# Edits to a nanobody against a Prevotellaceae tetratricopeptide repeat protein

The nanobody (VHH) covers a largely helical surface of a tetratricopeptide repeat protein from Prevotellaceae, where hydrophobic side chains lie beside charged loop residues. All structures and outcomes here are computed, and none is an experimental measurement.

Target sequence (possibly one domain): MKLFRNLFRKKERKEPEVTVAEHERPIFEGQEAATEESAQTAESSDSLLDTFNRLQQQADKSPEDTDLLLRMAEIAYQLKDYVAMQDACEKAIVVDNRLLRAYHLYAQACSAQHDTINAIAMSTKAIMLLEEQDTAYPSAAELYRLRGQQLMLVGDKAGAETDMKKMLQLDSSAARQVSGDFEAEGRD

Starting nanobody: QVQLQESGGGLVQAGGSLRLSCAASGRTSNIDIMGWYRQAPGKERELVATIFDNGYTVYADSVRGRFTIARDNAKNTVYLQMNSLNPEDTAVYYCNAQNVLIPGGSGPTYWGQGTQVTVSS

Predicted structure:
């Protein structure tokens, strides 16, 4: 509880040096370890950056292509460029304000930047859309897990427990469907 | 800019109720999130309750079931109904408003001046 308020309070004060490092550009994890594995990771990040830039050029020509924008957001996540990730999600939302995955990715970017309140806001918009559609969203359990974690950080334990129960219900439903298929086959 | 004006604080006996109000004025078109925080003497400021423009609410566990947050979007006003007050609720209560922006991961944040709530045993 107290640790959550300390993190939230630092976010309110806007600690520039910490957030500036988060904003500048994608970086490798482990860049201080100059090993063979670090070199391979660097090449992979350069390839991801090239892919992002190519997708950006395509999106400039086709600004209403939300699939391009979502792919850019996913690559930006892997590059740890959360500002670029949010920008792509916002452009996608301007085109289609009912695009569940755009709000989900936006919430992930907020969470990674320790913007807990906005992570809750965006994941809540995604959950509203999910519940209206009455169809499976492959990442539905992950979406509830994300909001539940953010709710715990702000001290809403009851809200977090509700989301975690929903996450487990979704996993249990998938397991029950597989069991049911096997059981039906065994009866013949 | 956005300015926030709190009202409704005061002194109340344990078990009593108070209703806080916070009206936002200025350039309010981008305010997505409004809420209440509190700071007791010698403690850090903590979330009490938050309400989003779509009606979703967040409550600290210590106030859930006793406090109710509500929002009038047409008036850009948030209310906090505080029931079953106890001495641990004694604090300065601050209204907060935010919009959702991307540059730097946070949009502009606005705070009220605070209103004192004192709950006597």
């Amino acid at each position: 509880m107290k640790l959550f308020r300390n993190l939230f309070r630092k976010k309110e004060r806007k600690e520039p040096e910490v957030t500036v490092a988060e904003h500048e550009r994608p970086i490798f994890e482990g860049q201080e370890a100059a090993t063979e594995e670090s070199a391979q990771t660097a090449e992979s990040s350069d390839s991801l950056l090239d892919t992002f830039n190519r997708l950006q050029q395509q999106a400039d020509k086709s600004p209403e292509d939300t699939d391009l924008l979502l792919r850019m957001a996913e690559i930006a996540y892997q590059l740890k460029d959360y500002v670029a990730m949010q920008d792509a999600c916002e452009k996608a939302i301007v085109v289609d304000n009912r695009l569940l995955r755009a709000y989900h990715l936006y919430a992930q970017a907020c969470s990674a930047q320790h913007d807990t309140i906005n992570a809750i806001a965006m994941s809540t918009k995604a959950i509203m859309l999910l519940e209206e559609q009455d169809t499976a969203y492959p990442s539905a359990a992950e979406l509830y897990r994300l909001r539940g974690q953010q709710l715990m950080l702000v001290g809403d334990k009851a809200g977090a427990e509700t989301d975690m129960k929903k996450m487990l219900q979704l996993d249990s439903s998938a397991a029950r469907q597989v069991s049911g298929d096997f059981e039906a086959e065994g009866r013949d | 800019q956005v300015q926030l004006q709190e009202s409704g604080g005061g002194l109340v006996q344990a078990g009593g109720s108070l209703r806080l109000s916070c009206a936002a004025s200025g350039r309010t078109s981008n305010i997505d999130i409004m809420g209440w925080y509190r700071q007791a003497p010698g403690k850090e400021r903590e979330l009490v309750a938050t309400i989003f423009d779509n009606g979703y609410t967040v409550y600290a566990d210590s106030v859930r079931g006793r406090f109710t947050i509500a929002r009038d979007n047409a008036k850009n006003t948030v209310y906090l109904q505080m029931n079953s007050l106890n001495p641990e609720d004694t604090a300065v209560y601050y209204c907060n408003a935010q919009n959702v922006l991307i540059p730097g991961g946070s949009g502009p944040t606005y705070w009220g001046q605070g209103t004192q709530v004192t709950v006597s045993s």

Numbering is sequential along each chain and follows no antibody scheme. Initially, the binder's CDR2 lies across the target helix bearing Ile120, Ala121, Thr124 and Met128. The binder's framework residues Asp61 and Arg64 meet the target around Asp156, and its CDR3 reaches target Met122.

Each design adds edits to the template, meaning the best nanobody so far, and is compared with it. Edits are carried forward only when a design becomes the template.

## V100I + I102M

In CDR3, Val100 contacts target Met122, and Ile102 grazes target Glu90. Predicted binding is essentially unchanged. The pose shifts and Ile100 also reaches target Ala121, while Met102 stays peripheral. These hydrophobic exchanges seem to add little.

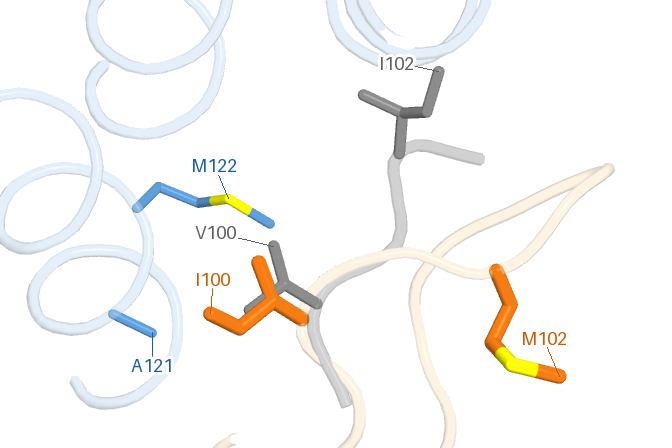
V100I + I102M near target Ala121 and Met122, with the old binder overlaid on the new pose; in close-ups, old side chains are gray, new ones orange and target residues blue. Throughout, dashed lines are the polar contacts of just the one model drawn; the text goes by what most predictions agree on, which may be fewer bonds.

## F52L + Y56T

Both edits remove CDR2 rings: Phe52 rests against target Ile120 and Ala121, and Tyr56 against target Thr124 and Arg147. Predicted affinity falls sharply. No reliable binding arrangement emerges, possibly because the smaller side chains leave too much of the helix uncovered, though their effects cannot be separated here.

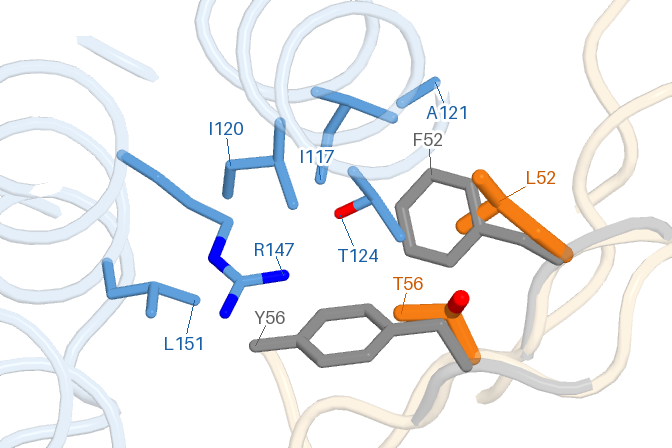
F52L + Y56T overlaid on the template's pose, near target Ile120, Ala121, Thr124 and Arg147.

## Q98R + S106H

In CDR3, Gln98 brushes target Ile117 and Asn118, and Ser106 also brushes Asn118. The pair is predicted to improve binding and becomes the template. Arg98 forms a salt bridge with target Asp115 and lies against Ile117, whereas His106 has no persistent contact. The new charge pairing is the likelier cause, although it is not isolated.

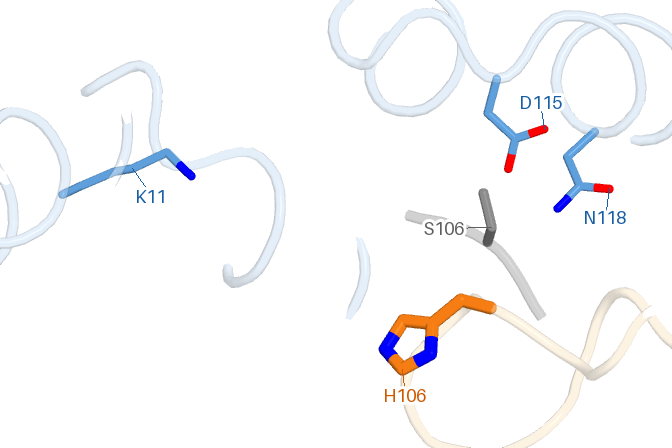
S106H near target Lys11, Asp115 and Asn118.

## N54T + I102R

Asn54 in CDR2 touches target Met128, and Ile102 in CDR3 only skims target Glu90. Predicted affinity rises, making this the new template. Thr54 contacts target Thr124, Lys125 and Met128, while Arg102 remains marginal. Binder Asp53 gains a salt bridge with Lys125, and binder Tyr56 reaches target Ile120. A closer CDR2 fit may outweigh the contacts lost between binder Phe52 and Thr124 and between the binder's Gly104 backbone and Glu90.

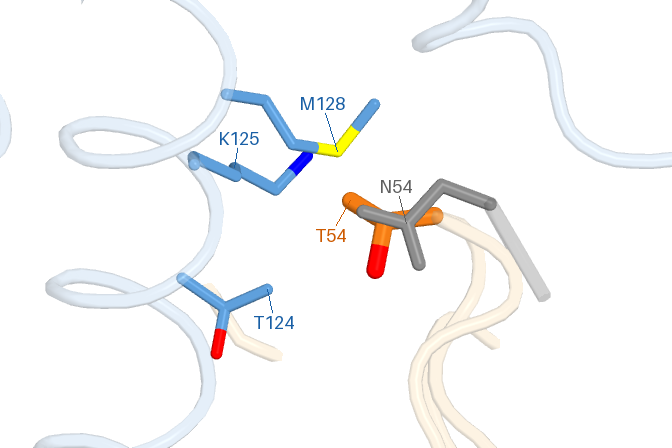
N54T beside target Thr124, Lys125 and Met128.

## D32V + D53F

Asp32 in CDR1 has no lasting target contact, while Asp53 in CDR2 pairs with target Lys125. These edits are predicted to destabilize the complex. Val32 remains uninvolved, and Phe53 contacts target Ala121, Met122 and Lys125. Binder Leu47 also leaves target Val154. The added nonpolar contact apparently fails to repay the lost salt bridge.

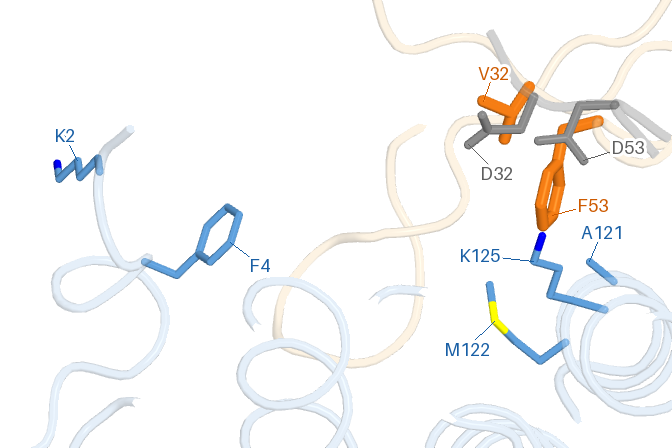
D32V + D53F with target Ala121, Met122 and Lys125.

## Y56E + G104P

Tyr56 in CDR2 spans target Ile120, Thr124 and Arg147, and Gly104 in CDR3 lightly meets target Gln86. Predicted binding is greatly reduced. In a shifted pose, Glu56 retains only Thr124 and forms no salt bridge with Arg147. Pro104 has no regular contact, though binder Arg102 gains a hydrogen bond to Gln86. Losing the ring is a plausible cause, and proline may also constrain the loop.

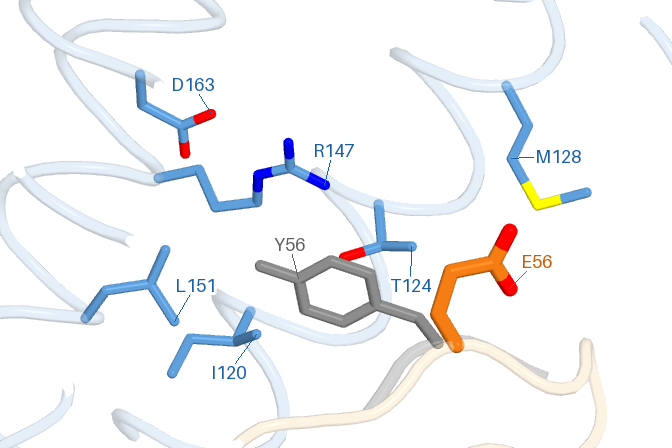
Y56E among target Ile120, Thr124, Arg147 and Leu151.

## R102Q + G105F

These CDR3 positions lie at the interface's edge, Arg102 near target Glu90 and Tyr106, and Gly105 near target Asp115. Predicted affinity holds about level. The pose moves, and both new residues merely graze Glu90, suggesting that neither position contributes much in this template.

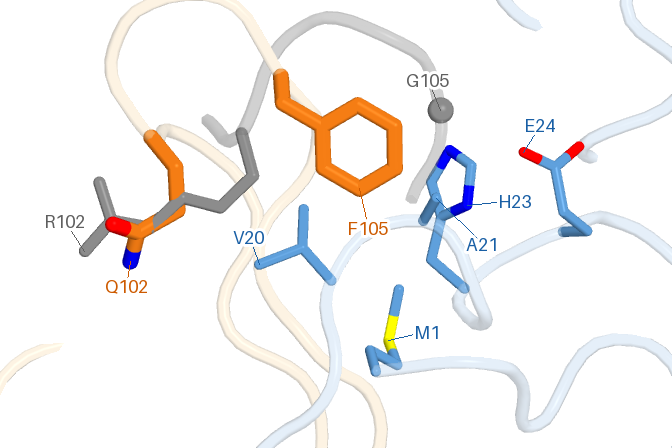
R102Q + G105F near target Met1, Val20, His23 and Glu24, with the old binder overlaid on the new pose.

## F52W + T54I

In CDR2, Phe52 sits against target Ile117, Ile120 and Ala121, and Thr54 against target Thr124, Lys125 and Met128. The pair is predicted to impair binding severely. The model yields no dependable pose. Enlarging both residues may crowd the helix, but either edit could be responsible.

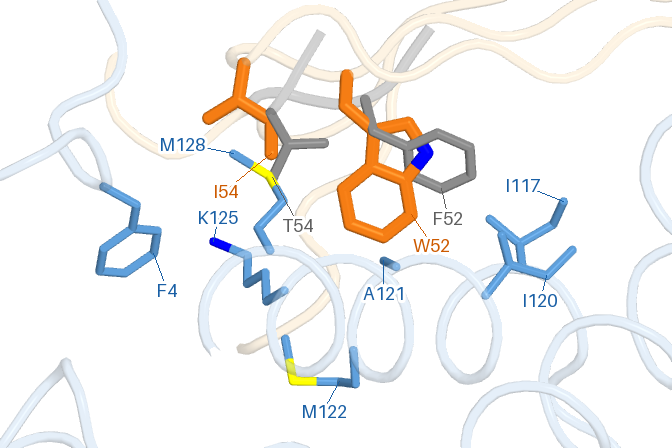
F52W + T54I overlaid on the template's pose, near target Ile117, Ile120, Ala121, Lys125 and Met128.

## Y56F + L101S

Y56F removes the hydroxyl from the CDR2 ring covering target Ile120, Thr124 and Arg147. L101S shortens a CDR3 side chain that touches target Tyr106. Predicted binding is about the same. Phe56 keeps the ring's contacts and adds target Leu151, while Ser101 disengages and binder Leu47 loses target Val154. The ring at position 56 thus appears more important than its hydroxyl.

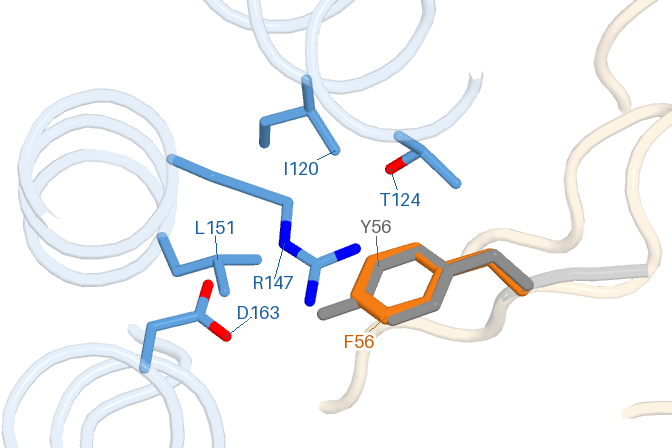
Y56F among target Ile120, Thr124, Arg147 and Leu151.

## F52Y + T57K

In CDR2, Phe52 covers target Ile117, Ile120 and Ala121, while Thr57 just reaches target Asp156. Together the edits are predicted to diminish binding. Tyr52 keeps Ile120 and Ala121 and hydrogen-bonds to the Ile117 backbone, while Lys57 finds no steady partner. A hydroxyl may be costly in this nonpolar patch, but the contacts give no clear explanation.

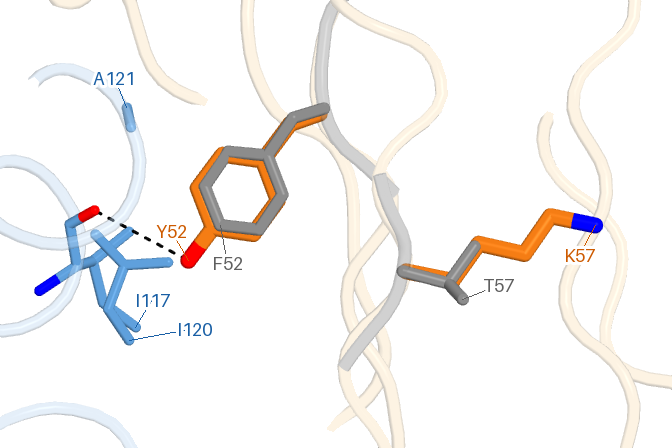
F52Y + T57K with target Ile117, Ile120 and Ala121.

## N30D + R98K

Asn30 in CDR1 makes no consistent contact, whereas Arg98 in CDR3 engages target Asp115 and Ile117. There is little change in predicted affinity. Asp30 stays unengaged. Lys98 preserves the Asp115 salt bridge and trades the Ile117 contact for a hydrogen bond to target Asn118, suggesting that either positive side chain can serve.

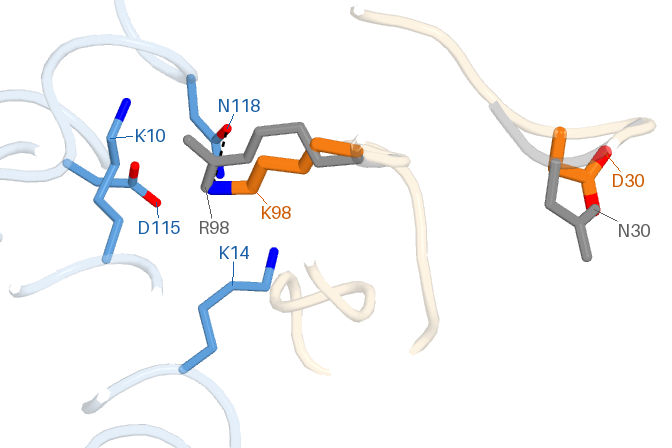
N30D + R98K near target Asp115 and Asn118, with the old binder overlaid on the new pose.

## I31H + F52L

Ile31 in CDR1 has no sustained contact, and Phe52 in CDR2 meets target Ile117, Ile120 and Ala121. Predicted binding is roughly unchanged. His31 remains free, while Leu52 contacts target Ala121 and Thr124. Position 52 evidently need not be aromatic here. This points toward Y56T in the earlier F52L + Y56T result, although that template differed.

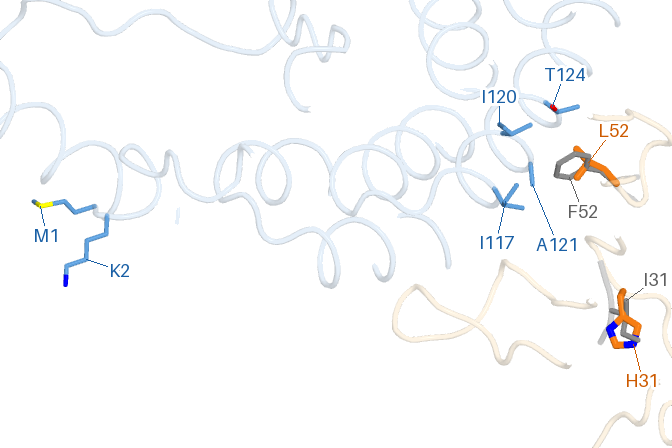
I31H + F52L with target Ile117, Ile120, Ala121 and Thr124.

## T28V + Y59L

Thr28 in CDR1 lacks a regular partner, and Tyr59 in CDR2 hydrogen-bonds through its backbone to target Asp156. The edits leave predicted affinity much as it was. Val28 adds no contact, and binder Tyr56 slips off target Ile120. Leu59 preserves the hydrogen bond, which probably explains the tolerance, since a backbone bond needs no particular side chain.

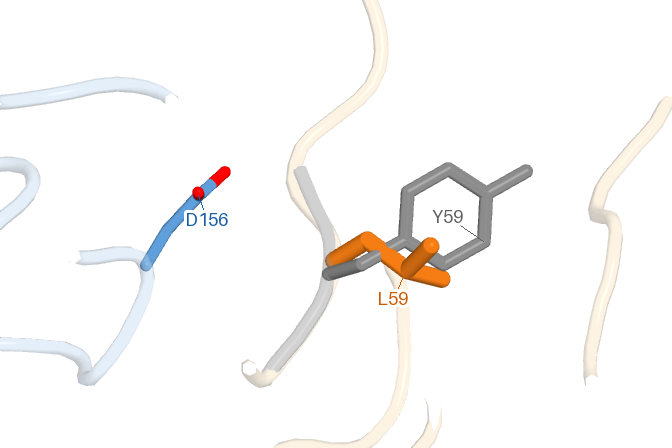
Y59L beside target Asp156.

## N30D + L101Y

Asn30 in CDR1 has no stable contact, while Leu101 in CDR3 leans on target Tyr106. This combination is predicted to boost binding and becomes the template.

Asp30 still has no partner, but in a shifted pose Tyr101 contacts target Phe8, Arg9, Glu90, Tyr106 and Met122. The backbones of binder Asn99 and Val100 now hydrogen-bond to target Asn118, and the backbone bond to target Tyr106 passes from binder Val100 to Arg102. Because N30D also appeared in a neutral design, the broad ring is the likelier contributor, perhaps by reseating CDR3.

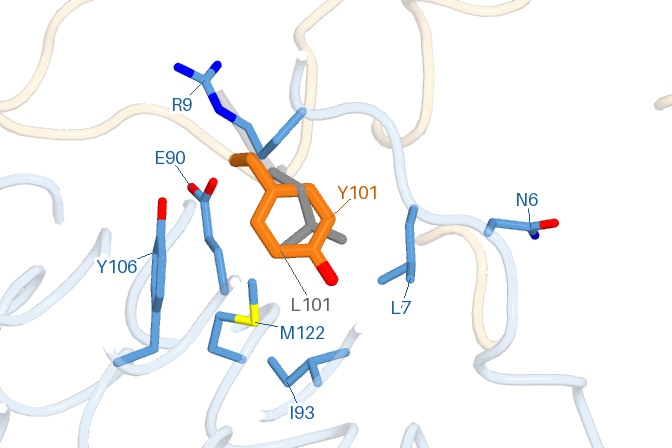
L101Y among target Arg9, Glu90, Ile93, Tyr106 and Met122.

## S29G + I33T

In CDR1, Ser29 holds no steady contact, and Ile33 rests against target Ile117. Predicted affinity falls. Gly29 remains uninvolved, and Thr33 only brushes Ile117. As the pose shifts, binder Val100 settles against target Asn118 and Ala121, but CDR3 loses its backbone bonds to Asn118 and the salt bridge from Arg102 to target Asp115. Ile33 may help hold the neighboring loop in place.

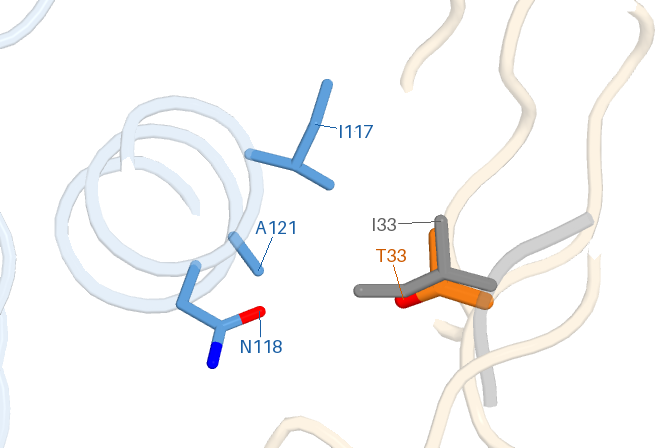
I33T near target Ile117, Asn118 and Ala121.

## Y56L + R98S

Tyr56 in CDR2 covers target Ile120, Thr124 and Arg147, while Arg98 in CDR3 engages target Asp115, Ile117 and Asn118. The edits are predicted to destabilize the complex markedly. No trustworthy pose results. Leucine lacks the ring's flat face and serine cannot form the salt bridge, so both losses may contribute.

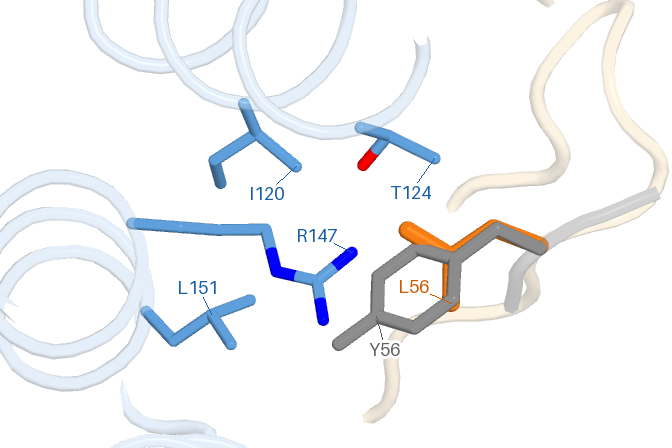
Y56L with target Ile120, Thr124, Arg147 and Leu151.

## Y56E + V100T

Tyr56 in CDR2 lies over target Ile120, Thr124 and Arg147. Val100 in CDR3 touches target Met122 and makes a backbone bond to target Asn118. Predicted binding is sharply reduced.

Glu56 again retains only Thr124. The pose shifts, and Thr100 contacts Asn118 and Met122 while its backbone bonds to target Tyr106 instead. Binder Phe52, Asn99 and Tyr101 also lose contacts. Every design lacking a ring at position 56 fares much worse, which implicates Y56E without isolating it.

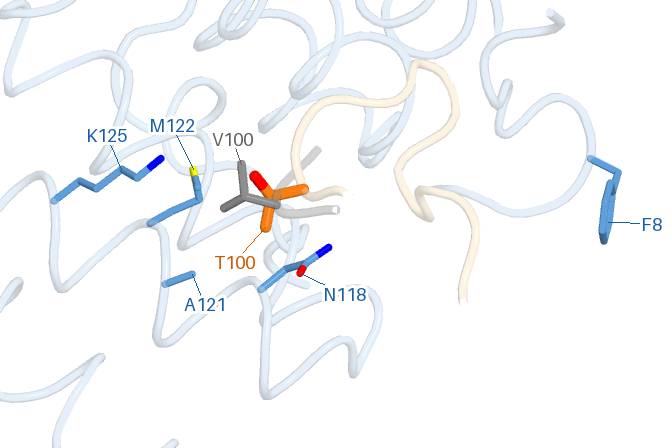
V100T near target Phe8, Asn118, Ala121 and Met122.

## T54G + Y101E

Thr54 in CDR2 touches target Met128, and Tyr101 in CDR3 contacts target Phe8, Arg9, Glu90, Tyr106 and Met122. This pair is predicted to impair binding. Gly54 scarcely reaches Met128, Glu101 disengages, and the shifted pose loses contacts made by binder Leu47, Tyr56 and Asn99. Both edits remove packing surface, and glutamate may also be disfavored near Glu90.

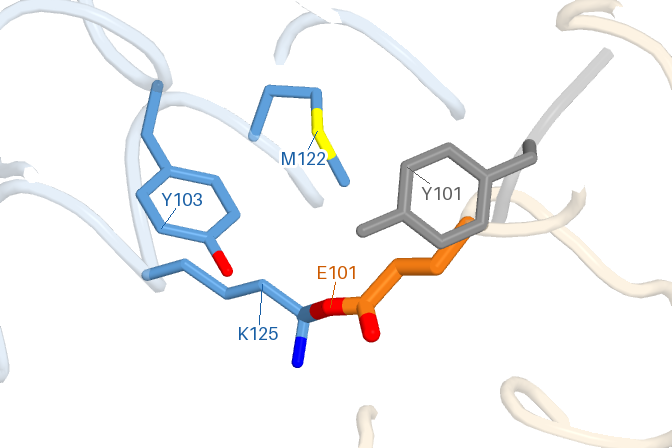
T54G + Y101E near target Tyr103, Met122 and Lys125, with the old binder overlaid on the new pose.

## The resulting nanobody

The best design carries N30D + N54T + Q98R + L101Y + I102R + S106H. Its predicted binding is greatly improved over the start, and its interface is modelled with confidence.

Final sequence: QVQLQESGGGLVQAGGSLRLSCAASGRTSDIDIMGWYRQAPGKERELVATIFDTGYTVYADSVRGRFTIARDNAKNTVYLQMNSLNPEDTAVYYCNARNVYRPGGHGPTYWGQGTQVTVSS

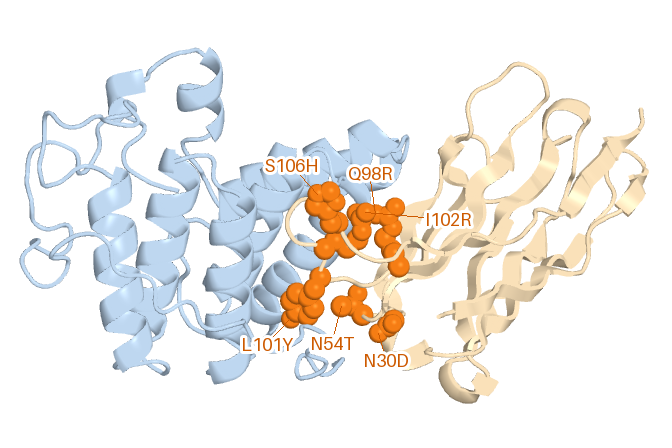
The final complex, with the target pale blue, the binder pale orange and side chains that differ from the start as orange spheres.

## What the predictions favor on this target

In CDR2, the predictions favor an aromatic ring at binder position 56, tyrosine or phenylalanine, over target Ile120, Thr124 and Arg147. Position 52 suits a moderate nonpolar residue, phenylalanine or leucine, against target Ala121. Asp53 complements target Lys125, and a compact threonine at 54 fits beside target Met128.

In CDR3, they favor arginine or lysine at 98 opposite target Asp115, and tyrosine at 101 among target Phe8, Tyr106 and Met122. Binder Ile33 supports this region against target Ile117. In the final model, binder Arg102 also pairs with Asp115, and the backbones of Asn99 and Val100 bond to target Asn118. The binder's position 59 backbone and Arg64 hold target Asp156, although the framework residues were never varied.

The predictions argue against removing the ring at 56, enlarging 52 or adding a hydroxyl there, discarding the charges at 53 or 98, replacing Ile33 with a small polar residue, or placing an acid at 101. Because edits always come in pairs, each of these preferences is an inference.